User: I want to learn what makes an antibody Fv (a paired VH and VL) a better binder of the T9SS C-terminal target domain-containing protein from Chryseobacterium carnipullorum. Here are the sequences, with residues numbered sequentially along each chain.
Target: MSDLHEFYYSVSDQKKYERKTSVYPDPVKEALTIQNAPSKEYKIFSMVGNLSLSGSLERDSIHVSGLTKRVYIIQIGDVIKKFIKD
Starting design: VH: QVQLQQSGPELVKPGVSVKISCKASGYTSIVSFTYWVKQRPGQGLEWIGWIIPVIGLTKYNEKFKGKATLTADTSSSTASMQLSSLTSEDSAVYFCARNEDDTIAYWGQGTSVTVSS VL: DIVLTQSPASLAVSLGQRATISCRASESLYDNVYNWLNWYQQKPGQPPKLLIYRASTLQSGIPARFSGSGSRTDFTLTINPVEADDVATYYCQQMYQIPLTFGSGTKLEIK

Predicted structure:
């Protein structure tokens, strides 16, 4: 399993009742769906650290068709996920 | 405004390890990349790798896998790089740097490592 | 790995004149939105200082006499007019893909 597919938080503030945020499809071609997003604000970074896209969720989704095919990191509030653009 | 303070110069013998620290102060984004860069005397700049301190995710230049290990402690706002099995080729100035959105705009002052027999 | 070739390796320019530094990438740095090429200035004993990002955007606090141009594989840093404070080594750096790479540098001197 690649290290690029795993993310770790500090667990000092973890709560038992938190709904898990999910990001799909992975890989994605056109629209990324964010289930249980803790915020409407997002930032998408490339693996070199460039801010490739940012904005507010529209109907729990992000239009990503303009991103080049590569691995990205998305931040939504305090949640960080990795996804593959295909 | 972010400021990066690196640990002081190191003079060490071959074969040992050293750990260089990089302490951030000021405002920082939750997703901030800390980059590590090597510069040998009179030579250019080489990217070693990066770490996202808040989640500990790392990426290394293949050239430095096995040589460098990147870690971070968010409670102290400190990122660290350990260099193992030092040789004379590791004698260099090492920089930490952080991005602000899409720029690597903040640089530490550099840490000189000298490996002498 | 993307190789960045800078020219010239060194450059001597009179005060008040124009300095032009070239950076050529072995692969395109364009992602259909931006050209991911940065320029840095470095003086002896100091860290690199960001001048230009995304090929042509001036970093906050950098004098307007610094400008960047170019696209895809061919990029130029222009300093006009050159001042005494500009004596330094200049590096291009690609922010397009890992591993991140830097040009070999161009040393600017006043003649």
């Amino acid at each position: 399993m690649s290290d690029l597919h795993e993310f770790y938080y500090s667990v000092s503030d973890q709560k038992k009742y938190e709904r898990k945020t999910s990001v799909y499809p992975d890989p994605v071609k056109e629209a990324l769906t964010i289930q249980n997003a803790p915020s409407k604000e997002y930032k998408i970074f490339s693996m070199v650290g460039n801010l490739s896209l940012s904005g507010s969720l529209e109907r729990d989704s992000i239009h990503v068709s303009g991103l080049t095919k590569r691995v990205y990191i998305i931040q939504i509030g305090d949640v960080i996920k990795k996804f593959i653009k295909d | 405004q972010v400021q990066l303070q690196q640990s002081g110069p190191e003079l060490v013998k071959p074969g040992v390890s050293v750990k260089i620290s990089c302490k951030a102060s000021g405002y920082t984004s939750i997703v901030s990349f800390t980059y590590w860069v090597k510069q040998r005397p009179g030579q250019g700049l080489e990217w070693i790798g990066w770490i996202i301190p808040v989640i500990g995710l790392t990426k290394y230049n293949e050239k430095f896998k096995g040589k460098a290990t990147l870690t971070a402690d968010t409670s102290s706002s400190t990122a660290s790089m350990q260099l193992s099995s030092l040789t004379s080729e590791d004698s260099a100035v090492y920089f930490c740097a952080r991005n602000e959105d899409d720029t690597i705009a903040y640089w530490g002052q550099g840490t000189s490592v000298t490996v002498s027999s | 790995d993307i190789v960045l070739t800078q020219s010239p390796a060194s450059l001597a320019v009179s005060l008040g004149q124009r300095a032009t530094i070239s950076c050529r990438a072995s692969e395109s740095l364009y992602d259909n939105v931006y050209n991911w090429l940065n320029w840095y200035q470095q003086k002896p004993g100091q860290p690199p200082k960001l001048l230009i990002y995304r090929a042509s955007t001036l970093q906050s606090g950098i004098p307007a006499r610094f400008s960047g141009s170019g696209s895809r594989t061919d990029f130029t840093l222009t300093i006009n007019p050159v001042e005494a404070d500009d004596v330094a080594t200049y590096y291009c750096q690609q922010m397009y893909q890992i591993p991140l790479t830097f040009g070999s540098g161009t040393k600017l001197e006043i003649k």
How does the starting design sit?

Advisor: It covers a strand surface and the neighbouring loop, residues 46 to 51 of the target. Structures and binding effects alike are computed here, not measured, and could be wrong; whether any design really binds is unknown.

In VH, Val31 lies on the target's Phe45, Gln75 and Ile80, Phe33 on Phe45 and Gly49, and Ile55 on Phe7 and Ile80. The side chains of Tyr35, Trp50 and Asn99 hydrogen-bond to the backbone of Val48, Met47 and Gly49. Asp101 forms a salt bridge with Lys43 and, like Asp102, touches Leu51. In VL, Met95, Ile98 and Leu100 crowd around Val48, Trp36 meets Asn50, and the backbones of Met95 and Tyr96 hydrogen-bond to Asn50 and Arg70.

User: Take VH p.Phe33Leu + p.Leu57Ile, in CDR-H1 and CDR-H2. How does that design fare?

Advisor: It is a poorer predicted binder, so the starting design stays the best so far. Phe33 covers the target's Phe45 and Gly49, while Leu57 only grazes Ile73. The model doesn't settle on a placement for either new side chain. Losing the aromatic ring at 33 may matter, but the two mutations can't be separated.

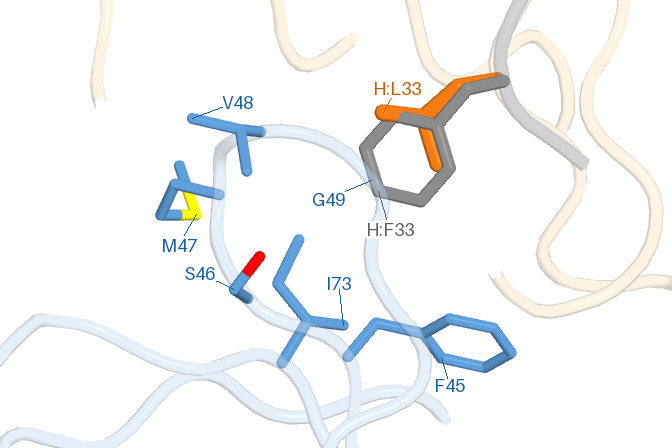
Close-up of VH p.Phe33Leu, with the old side chain in gray, the new one in orange and target residues, including Phe45, Val48 and Gly49, in blue. Only one of the repeated predictions is pictured each time, with dashes for its possible hydrogen bonds; the description keeps to bonds found in a majority of the models.

User: And VL p.Trp36Phe, in CDR-L1, on the best design so far?

Advisor: This one is predicted to be neutral, and it is not carried forward. Trp36 rests on the target's Asn50, and Phe36 does the same. Elsewhere, VL Ile98 moves its contact from Val48 to Met47. Probably either aromatic ring is enough to cover Asn50.

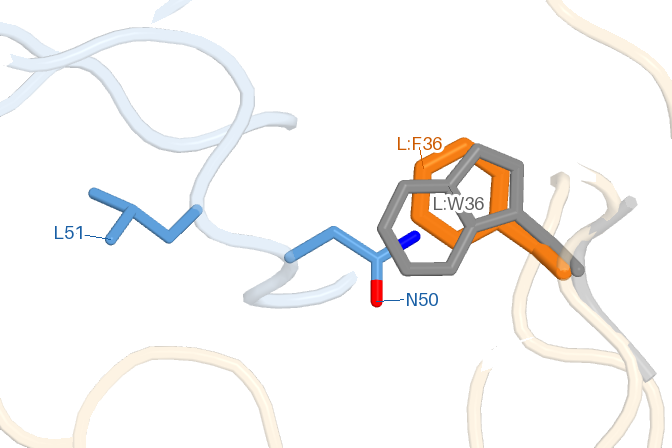
Close-up of VL p.Trp36Phe beside target residues Asn50 and Leu51.

User: What does VH p.Phe33Leu + p.Leu57Phe do?

Advisor: Predicted binding is weaker, and the best design so far is unchanged. The starting contacts are Phe33 on the target's Phe45 and Gly49, and Leu57 at the edge of Ile73. Neither replacement is placed reliably, so the contacts don't explain the result. Leu33 again lacks the ring of Phe, which may contribute, but Phe57 changed alongside it.

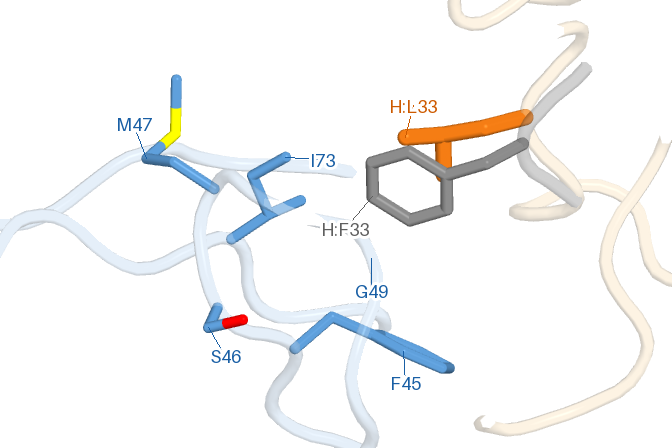
Close-up of VH p.Phe33Leu, with target residues Phe45, Gly49 and Ile73 among those drawn.

User: Next, VH p.Phe33Tyr + VL p.Met95Glu, in CDR-H1 and CDR-L3.

Advisor: The pair is predicted to be deleterious and is dropped. Met95 packs against the target's Val48, Gly49 and Asn50, and its backbone hydrogen-bonds to Asn50; Phe33 covers Phe45 and Gly49. With both changed, neither side chain has a dependable position. A charged Glu seems ill-suited to the space a greasy Met filled, though Tyr33 could equally be responsible.

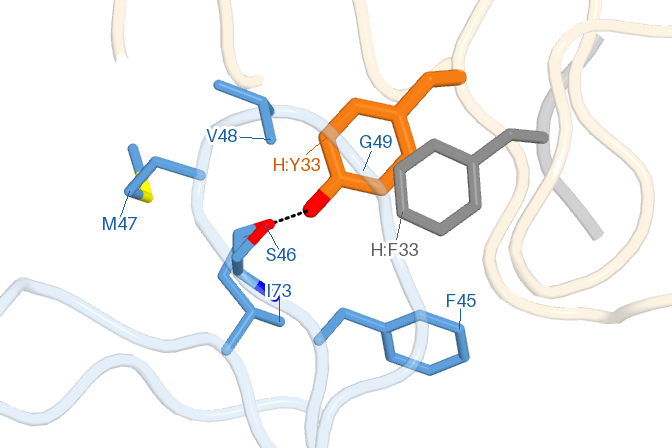
Close-up of VH p.Phe33Tyr, with target residues Phe45, Ser46 and Gly49 among those drawn.

User: How about VH p.Asn99Tyr + p.Asp102His, both in CDR-H3?

Advisor: No real change in predicted binding, so neither mutation is kept. The binder shifts on the target. Asn99 had a side-chain hydrogen bond to the backbone of Gly49; Tyr99 instead packs on Gly49 and Asn50 and hydrogen-bonds to the backbone of Leu51. Asp102 touched Asn50 and Leu51, whereas His102 has no steady contact. VH Asp101 loses its salt bridge with Lys43 and its packing on Leu51, and VL Ile98 moves from Val48 to Met47. The gains at Tyr99 may offset those losses.

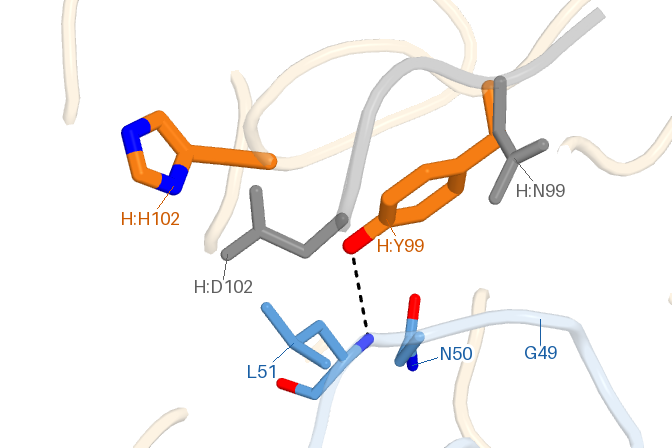
Close-up of VH p.Asn99Tyr + p.Asp102His near target residues Gly49, Asn50 and Leu51.

User: And VH p.Phe33Gln + VL p.Tyr96Met?

Advisor: That design is a much poorer predicted binder, and the best so far stands. Phe33 lies on the target's Phe45 and Gly49; Tyr96, in CDR-L3, reaches Arg70 through a backbone hydrogen bond. The model is unsure where both new side chains go. Polar Gln is a poor stand-in for a greasy ring beside Phe45, which may be part of the cause, but the pair leaves the blame unassigned.

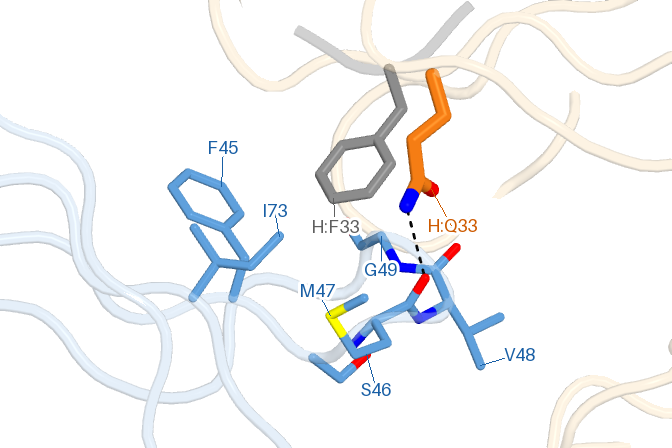
Close-up of VH p.Phe33Gln, with target residues Phe45, Met47 and Gly49 among those drawn.

User: Try VH p.Val31Met, in CDR-H1.

Advisor: It is a better predicted binder and becomes the best design so far, so Met31 is carried forward. Val31 packs on the target's Phe45, Gln75 and Ile80; Met31 keeps all three and adds Ile73. The longer greasy side chain likely covers more of this largely nonpolar patch. VL Ile98 also moves from Val48 to Met47.

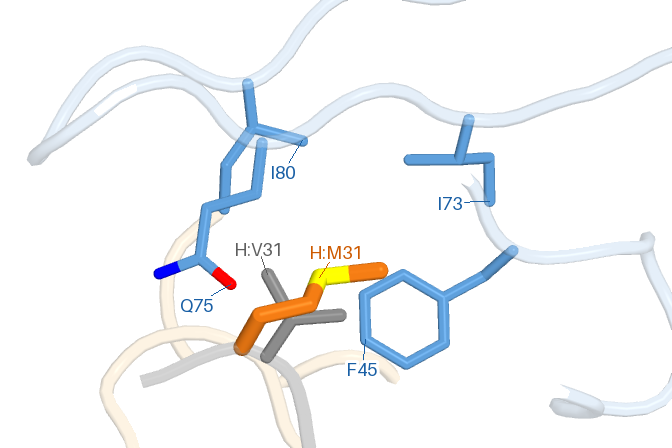
Close-up of VH p.Val31Met with target residues Phe45, Ile73, Gln75 and Ile80.

User: With Met31 in place, what happens with VH p.Ser29Asn + p.Phe33Asn?

Advisor: Predicted binding is far weaker, and Met31 alone remains the best design so far. Ser29 lies only at the fringe of the target's Gln75, while Phe33 covers Phe45 and Gly49. Neither Asn gets a trustworthy position. Swapping a large ring for a small polar group at 33 probably gives up greasy contact, though Asn29 may also play a part.

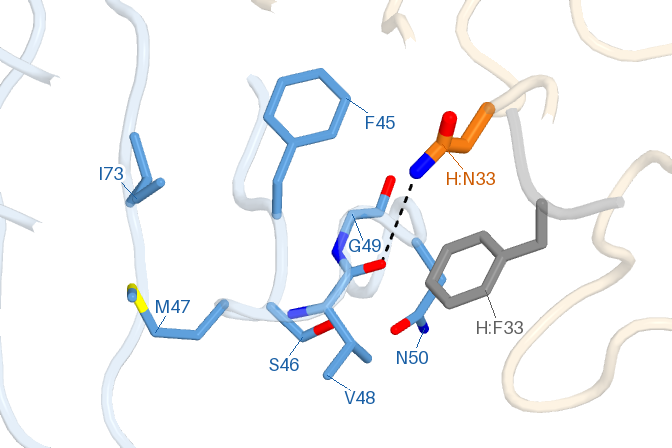
Close-up of VH p.Phe33Asn, with target residues Phe45, Gly49 and Asn50 among those drawn.

User: Then VH p.Ile55Met + VL p.Leu100Phe, in CDR-H2 and CDR-L3?

Advisor: The combination is computed to be strongly unfavorable and isn't kept. Ile55 packs on the target's Ile80, and Leu100 on Val48. All four side chains, old and new, are nonpolar, so lost greasiness is not an obvious cause. The new ones differ in size and shape, but without a settled placement the reason stays open, as does which mutation matters.

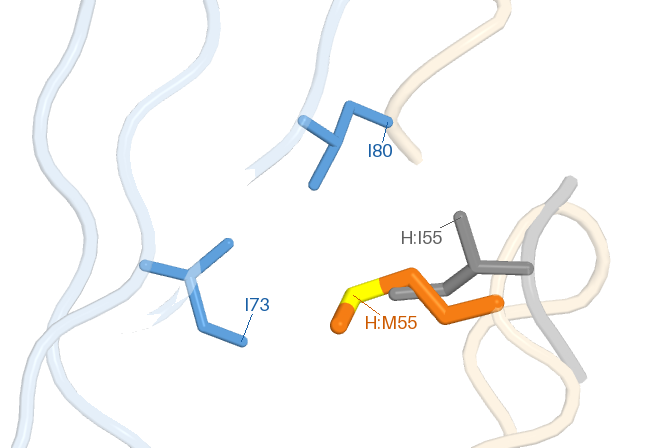
Close-up of VH p.Ile55Met near target residues Ile73 and Ile80.

User: What about VH p.Phe33Tyr by itself?

Advisor: On its own, this mutation is predicted to be harmful, and Phe33 stays. Tyr33 still touches the target's Gly49 and gains a side-chain hydrogen bond to the backbone of Ser46, but it no longer packs on Phe45. VH Asn99 loses its hydrogen bond to the backbone of Gly49, and VL Met95 its packing there; VL Ile98 regains Val48. The added polar hydroxyl may fit this greasy spot less well than a plain ring.

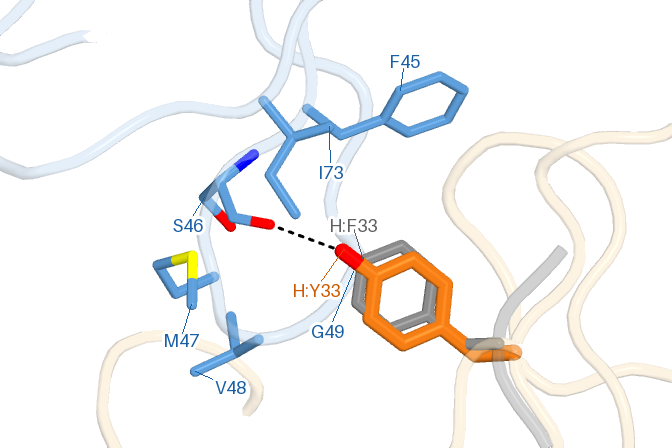
Close-up of VH p.Phe33Tyr, with target residues Phe45, Ser46 and Gly49 among those drawn.

User: And VH p.Phe33Tyr + p.Ile52Leu?

Advisor: This is a far poorer predicted binder, leaving the best design so far in place. Ile52, in CDR-H2, makes only slight contact with the target's Ile73, and Phe33 covers Phe45 and Gly49. The new side chains have no reliable placement. Tyr33 alone is already unfavorable, if less severely, so Leu52 may add to the harm, but the contacts don't show how.

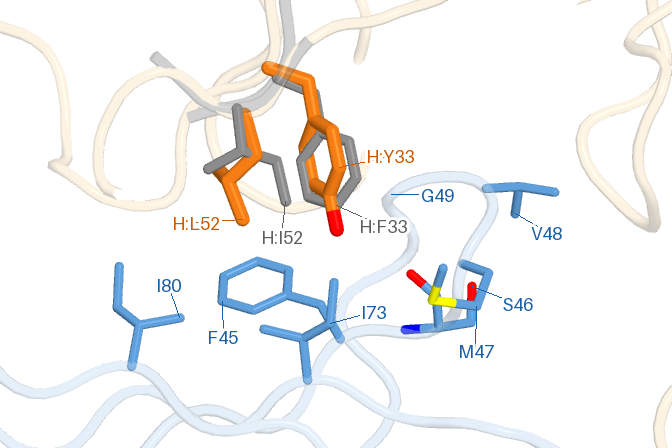
Close-up of VH p.Phe33Tyr + p.Ile52Leu laid onto the earlier design's pose, with target residues Phe45, Ile73 and Ile80 among those drawn.

User: How does VL p.Tyr96Leu do?

Advisor: It is predicted to be harmless but no improvement, so Tyr96 stays. In the current best, Tyr96 only brushes the target's Val48 and Arg70; Leu96 makes a backbone hydrogen bond to Arg70. Since any residue with a free backbone NH and carbonyl can offer such a bond, the side chain probably matters little here.

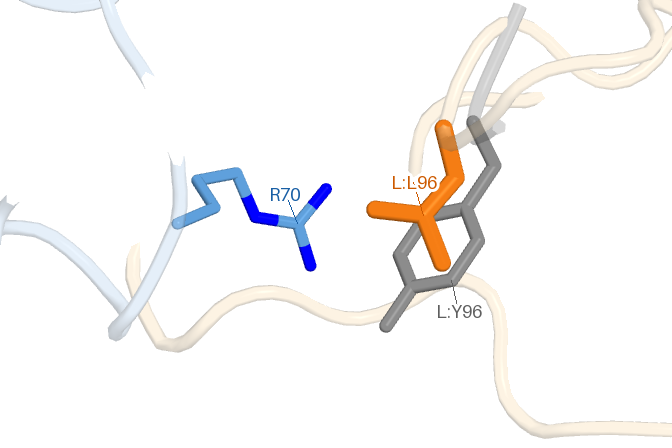
Close-up of VL p.Tyr96Leu near target residue Arg70.

User: Now VH p.Met31Trp + p.Phe33His.

Advisor: Predicted binding drops sharply, and neither mutation is kept. Met31 packs on the target's Phe45, Ile73, Gln75 and Ile80, next to Phe33 on Phe45 and Gly49. Both replacements lack a convincing position. Trp is much bulkier than Met and His more polar than Phe; either could disturb this patch, and the pair can't say which does.

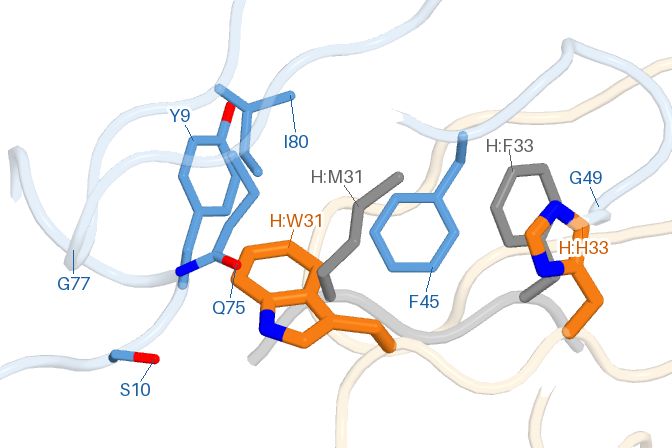
Close-up of VH p.Met31Trp + p.Phe33His, with target residues Phe45, Gln75 and Ile80 among those drawn.

User: What of VH p.Ser29Leu + VL p.Met95Tyr?

Advisor: The pair is predicted to be highly beneficial, and both mutations join Met31 in the new best design so far. Met95 packs on the target's Val48 and Gly49; Tyr95 covers those plus Asn50, and its side chain hydrogen-bonds to the backbone of Gly49. The backbone bond to Asn50 remains. Leu29 merely skims Lys43, where Ser29 skimmed Gln75. VL Trp36 gains Leu51 and Ile98 gains Val48, while VH Asp102 loses Asn50 and Leu51. Tyr95, both aromatic and polar, plausibly helps, but Leu29 is not ruled out.

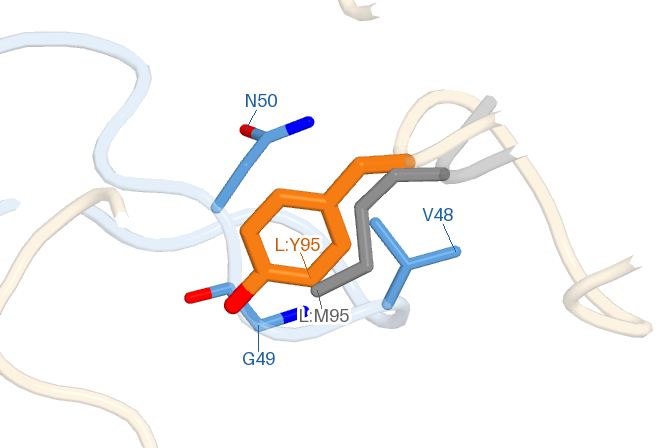
Close-up of VL p.Met95Tyr with target residues Val48, Gly49 and Asn50.

User: On that design, VH p.Asp102Tyr + VL p.Ile98Asn?

Advisor: Predicted binding is stronger again, so both mutations are carried forward in a new best design. Asp102 hardly meets the target's Leu51, whereas Tyr102 packs on it. Ile98 packs on Met47 and Val48; Asn98 keeps Val48 and hydrogen-bonds through its side chain to the backbone of Met47. VH Asp101 gains a backbone-to-backbone hydrogen bond with Leu51. Phe33 picks up Val48 but leaves Phe45 and Ile73, and VL Tyr96 stops packing on Arg70. An uncharged ring probably suits Leu51 better than an acid, though the shares of the two mutations are unknown.

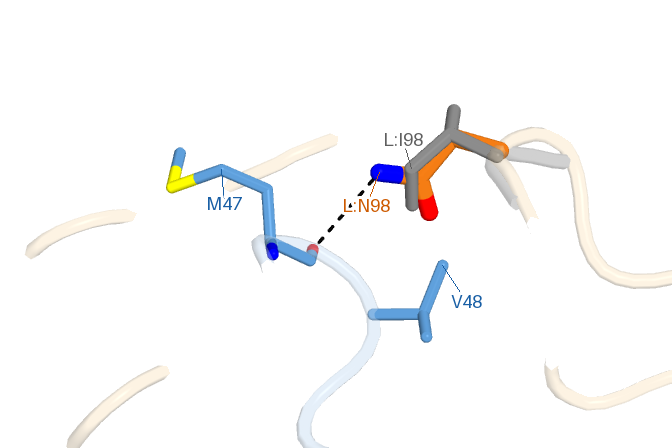
Close-up of VL p.Ile98Asn with target residues Met47 and Val48.

User: And VH p.Phe33Asn + VL p.Tyr96His?

Advisor: It is a far poorer predicted binder, and the best design so far holds. Phe33 now packs on the target's Val48 and Gly49; Asn33 instead hydrogen-bonds to the backbone of Met47. His96 keeps the backbone bond to Arg70. Trp50 in VH and Asn98 in VL both lose their side-chain bonds to the Met47 backbone, while VH Ile30 and Leu57 gain Ile80 and Met47. One new polar contact likely doesn't repay the lost ring and bonds, though His96 changed too.

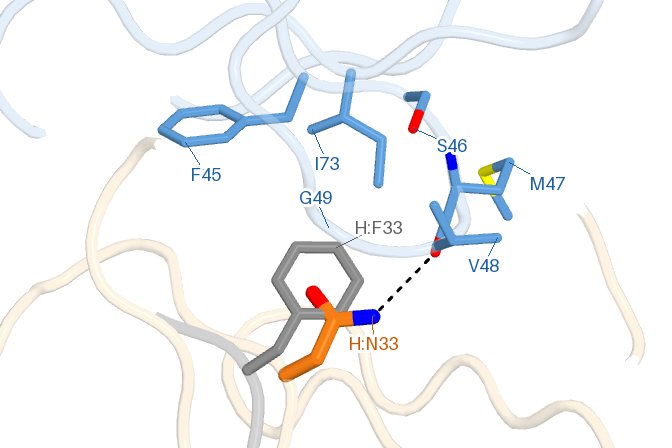
Close-up of VH p.Phe33Asn, with target residues Met47, Val48 and Gly49 among those drawn.

User: Consider VH p.Ile55Leu + VL p.Val33Gly.

Advisor: The pair is predicted to be neutral and isn't carried forward. Leu55 packs on the target's Ile80 just as Ile55 does, and VL residue 33, in CDR-L1, has no steady contact either way. VH Val54 gains Ile80, and VL Asp31 gains a hydrogen bond to Thr68 and a salt bridge with Arg70, while VL Asn98 loses Val48. Leu and Ile are alike in size and greasiness, which fits the small effect.

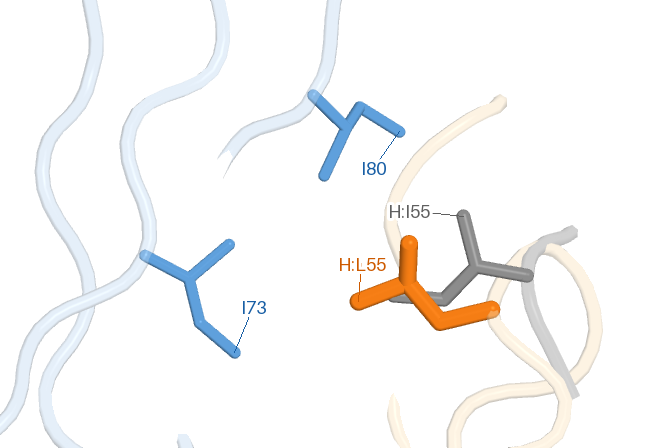
Close-up of VH p.Ile55Leu near target residues Ile73 and Ile80.

User: And VL p.Tyr96Leu on this best design so far?

Advisor: Predicted binding is essentially unchanged, so Tyr96 is retained. Both Tyr96 and Leu96 make the backbone hydrogen bond to the target's Arg70. That again suggests the side chain contributes little.

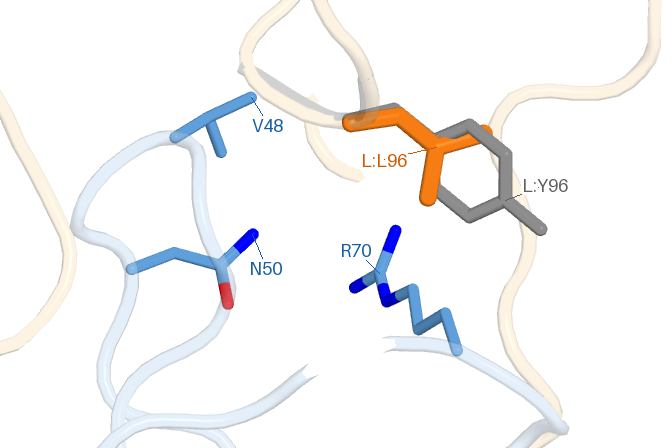
Close-up of VL p.Tyr96Leu near target residues Val48, Asn50 and Arg70.

User: Which design is the best overall?

Advisor: The one carrying VH p.Ser29Leu + p.Val31Met + p.Asp102Tyr and VL p.Met95Tyr + p.Ile98Asn. It is a far better predicted binder than the starting design.
Final design: VH: QVQLQQSGPELVKPGVSVKISCKASGYTLIMSFTYWVKQRPGQGLEWIGWIIPVIGLTKYNEKFKGKATLTADTSSSTASMQLSSLTSEDSAVYFCARNEDYTIAYWGQGTSVTVSS VL: DIVLTQSPASLAVSLGQRATISCRASESLYDNVYNWLNWYQQKPGQPPKLLIYRASTLQSGIPARFSGSGSRTDFTLTINPVEADDVATYYCQQYYQNPLTFGSGTKLEIK

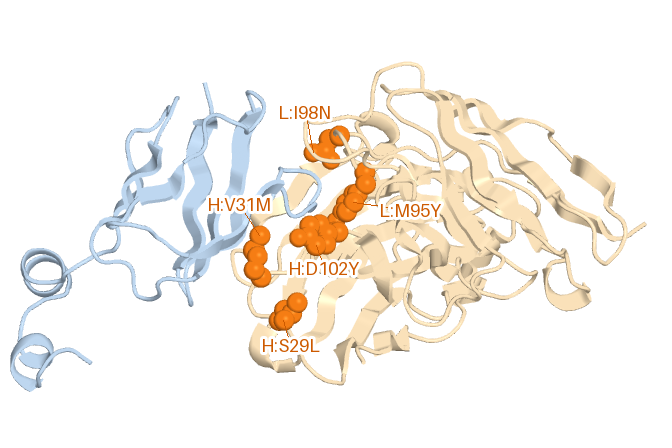
The whole final complex, with the target in pale blue, the binder in pale orange and the side chains that differ from the start as orange spheres.

User: So what does this target want from a binder?

Advisor: The predictions favor a greasy VH surface against the strands and a mix of rings and hydrogen bonds around the target's loop 46 to 51. At VH 33, keep Phe: designs with Leu, Tyr, Gln, Asn or His there all come out poorer, although only Tyr was tried alone. At VH 31, a long, flexible, nonpolar Met is favored over Val. VH 55 seems to accept Ile or Leu against Ile80; Met there did badly, but only alongside VL Phe100.

Around the loop, Tyr at VL 95 appears to suit Val48, Gly49 and Asn50, while Glu there appeared only in a poorer pair. Tyr at VH 102 and Asn at VL 98 arrived together, so their credit is shared. VL 36 wants an aromatic ring, Trp or Phe. VL 96 works mainly through its backbone, and Leu is tolerated.

The main things to avoid are polar replacements at VH 33 and changing several contact residues at once, which hides the cause. Asp101's salt bridge with Lys43 looks useful but not decisive, since one design lost it without a predicted penalty.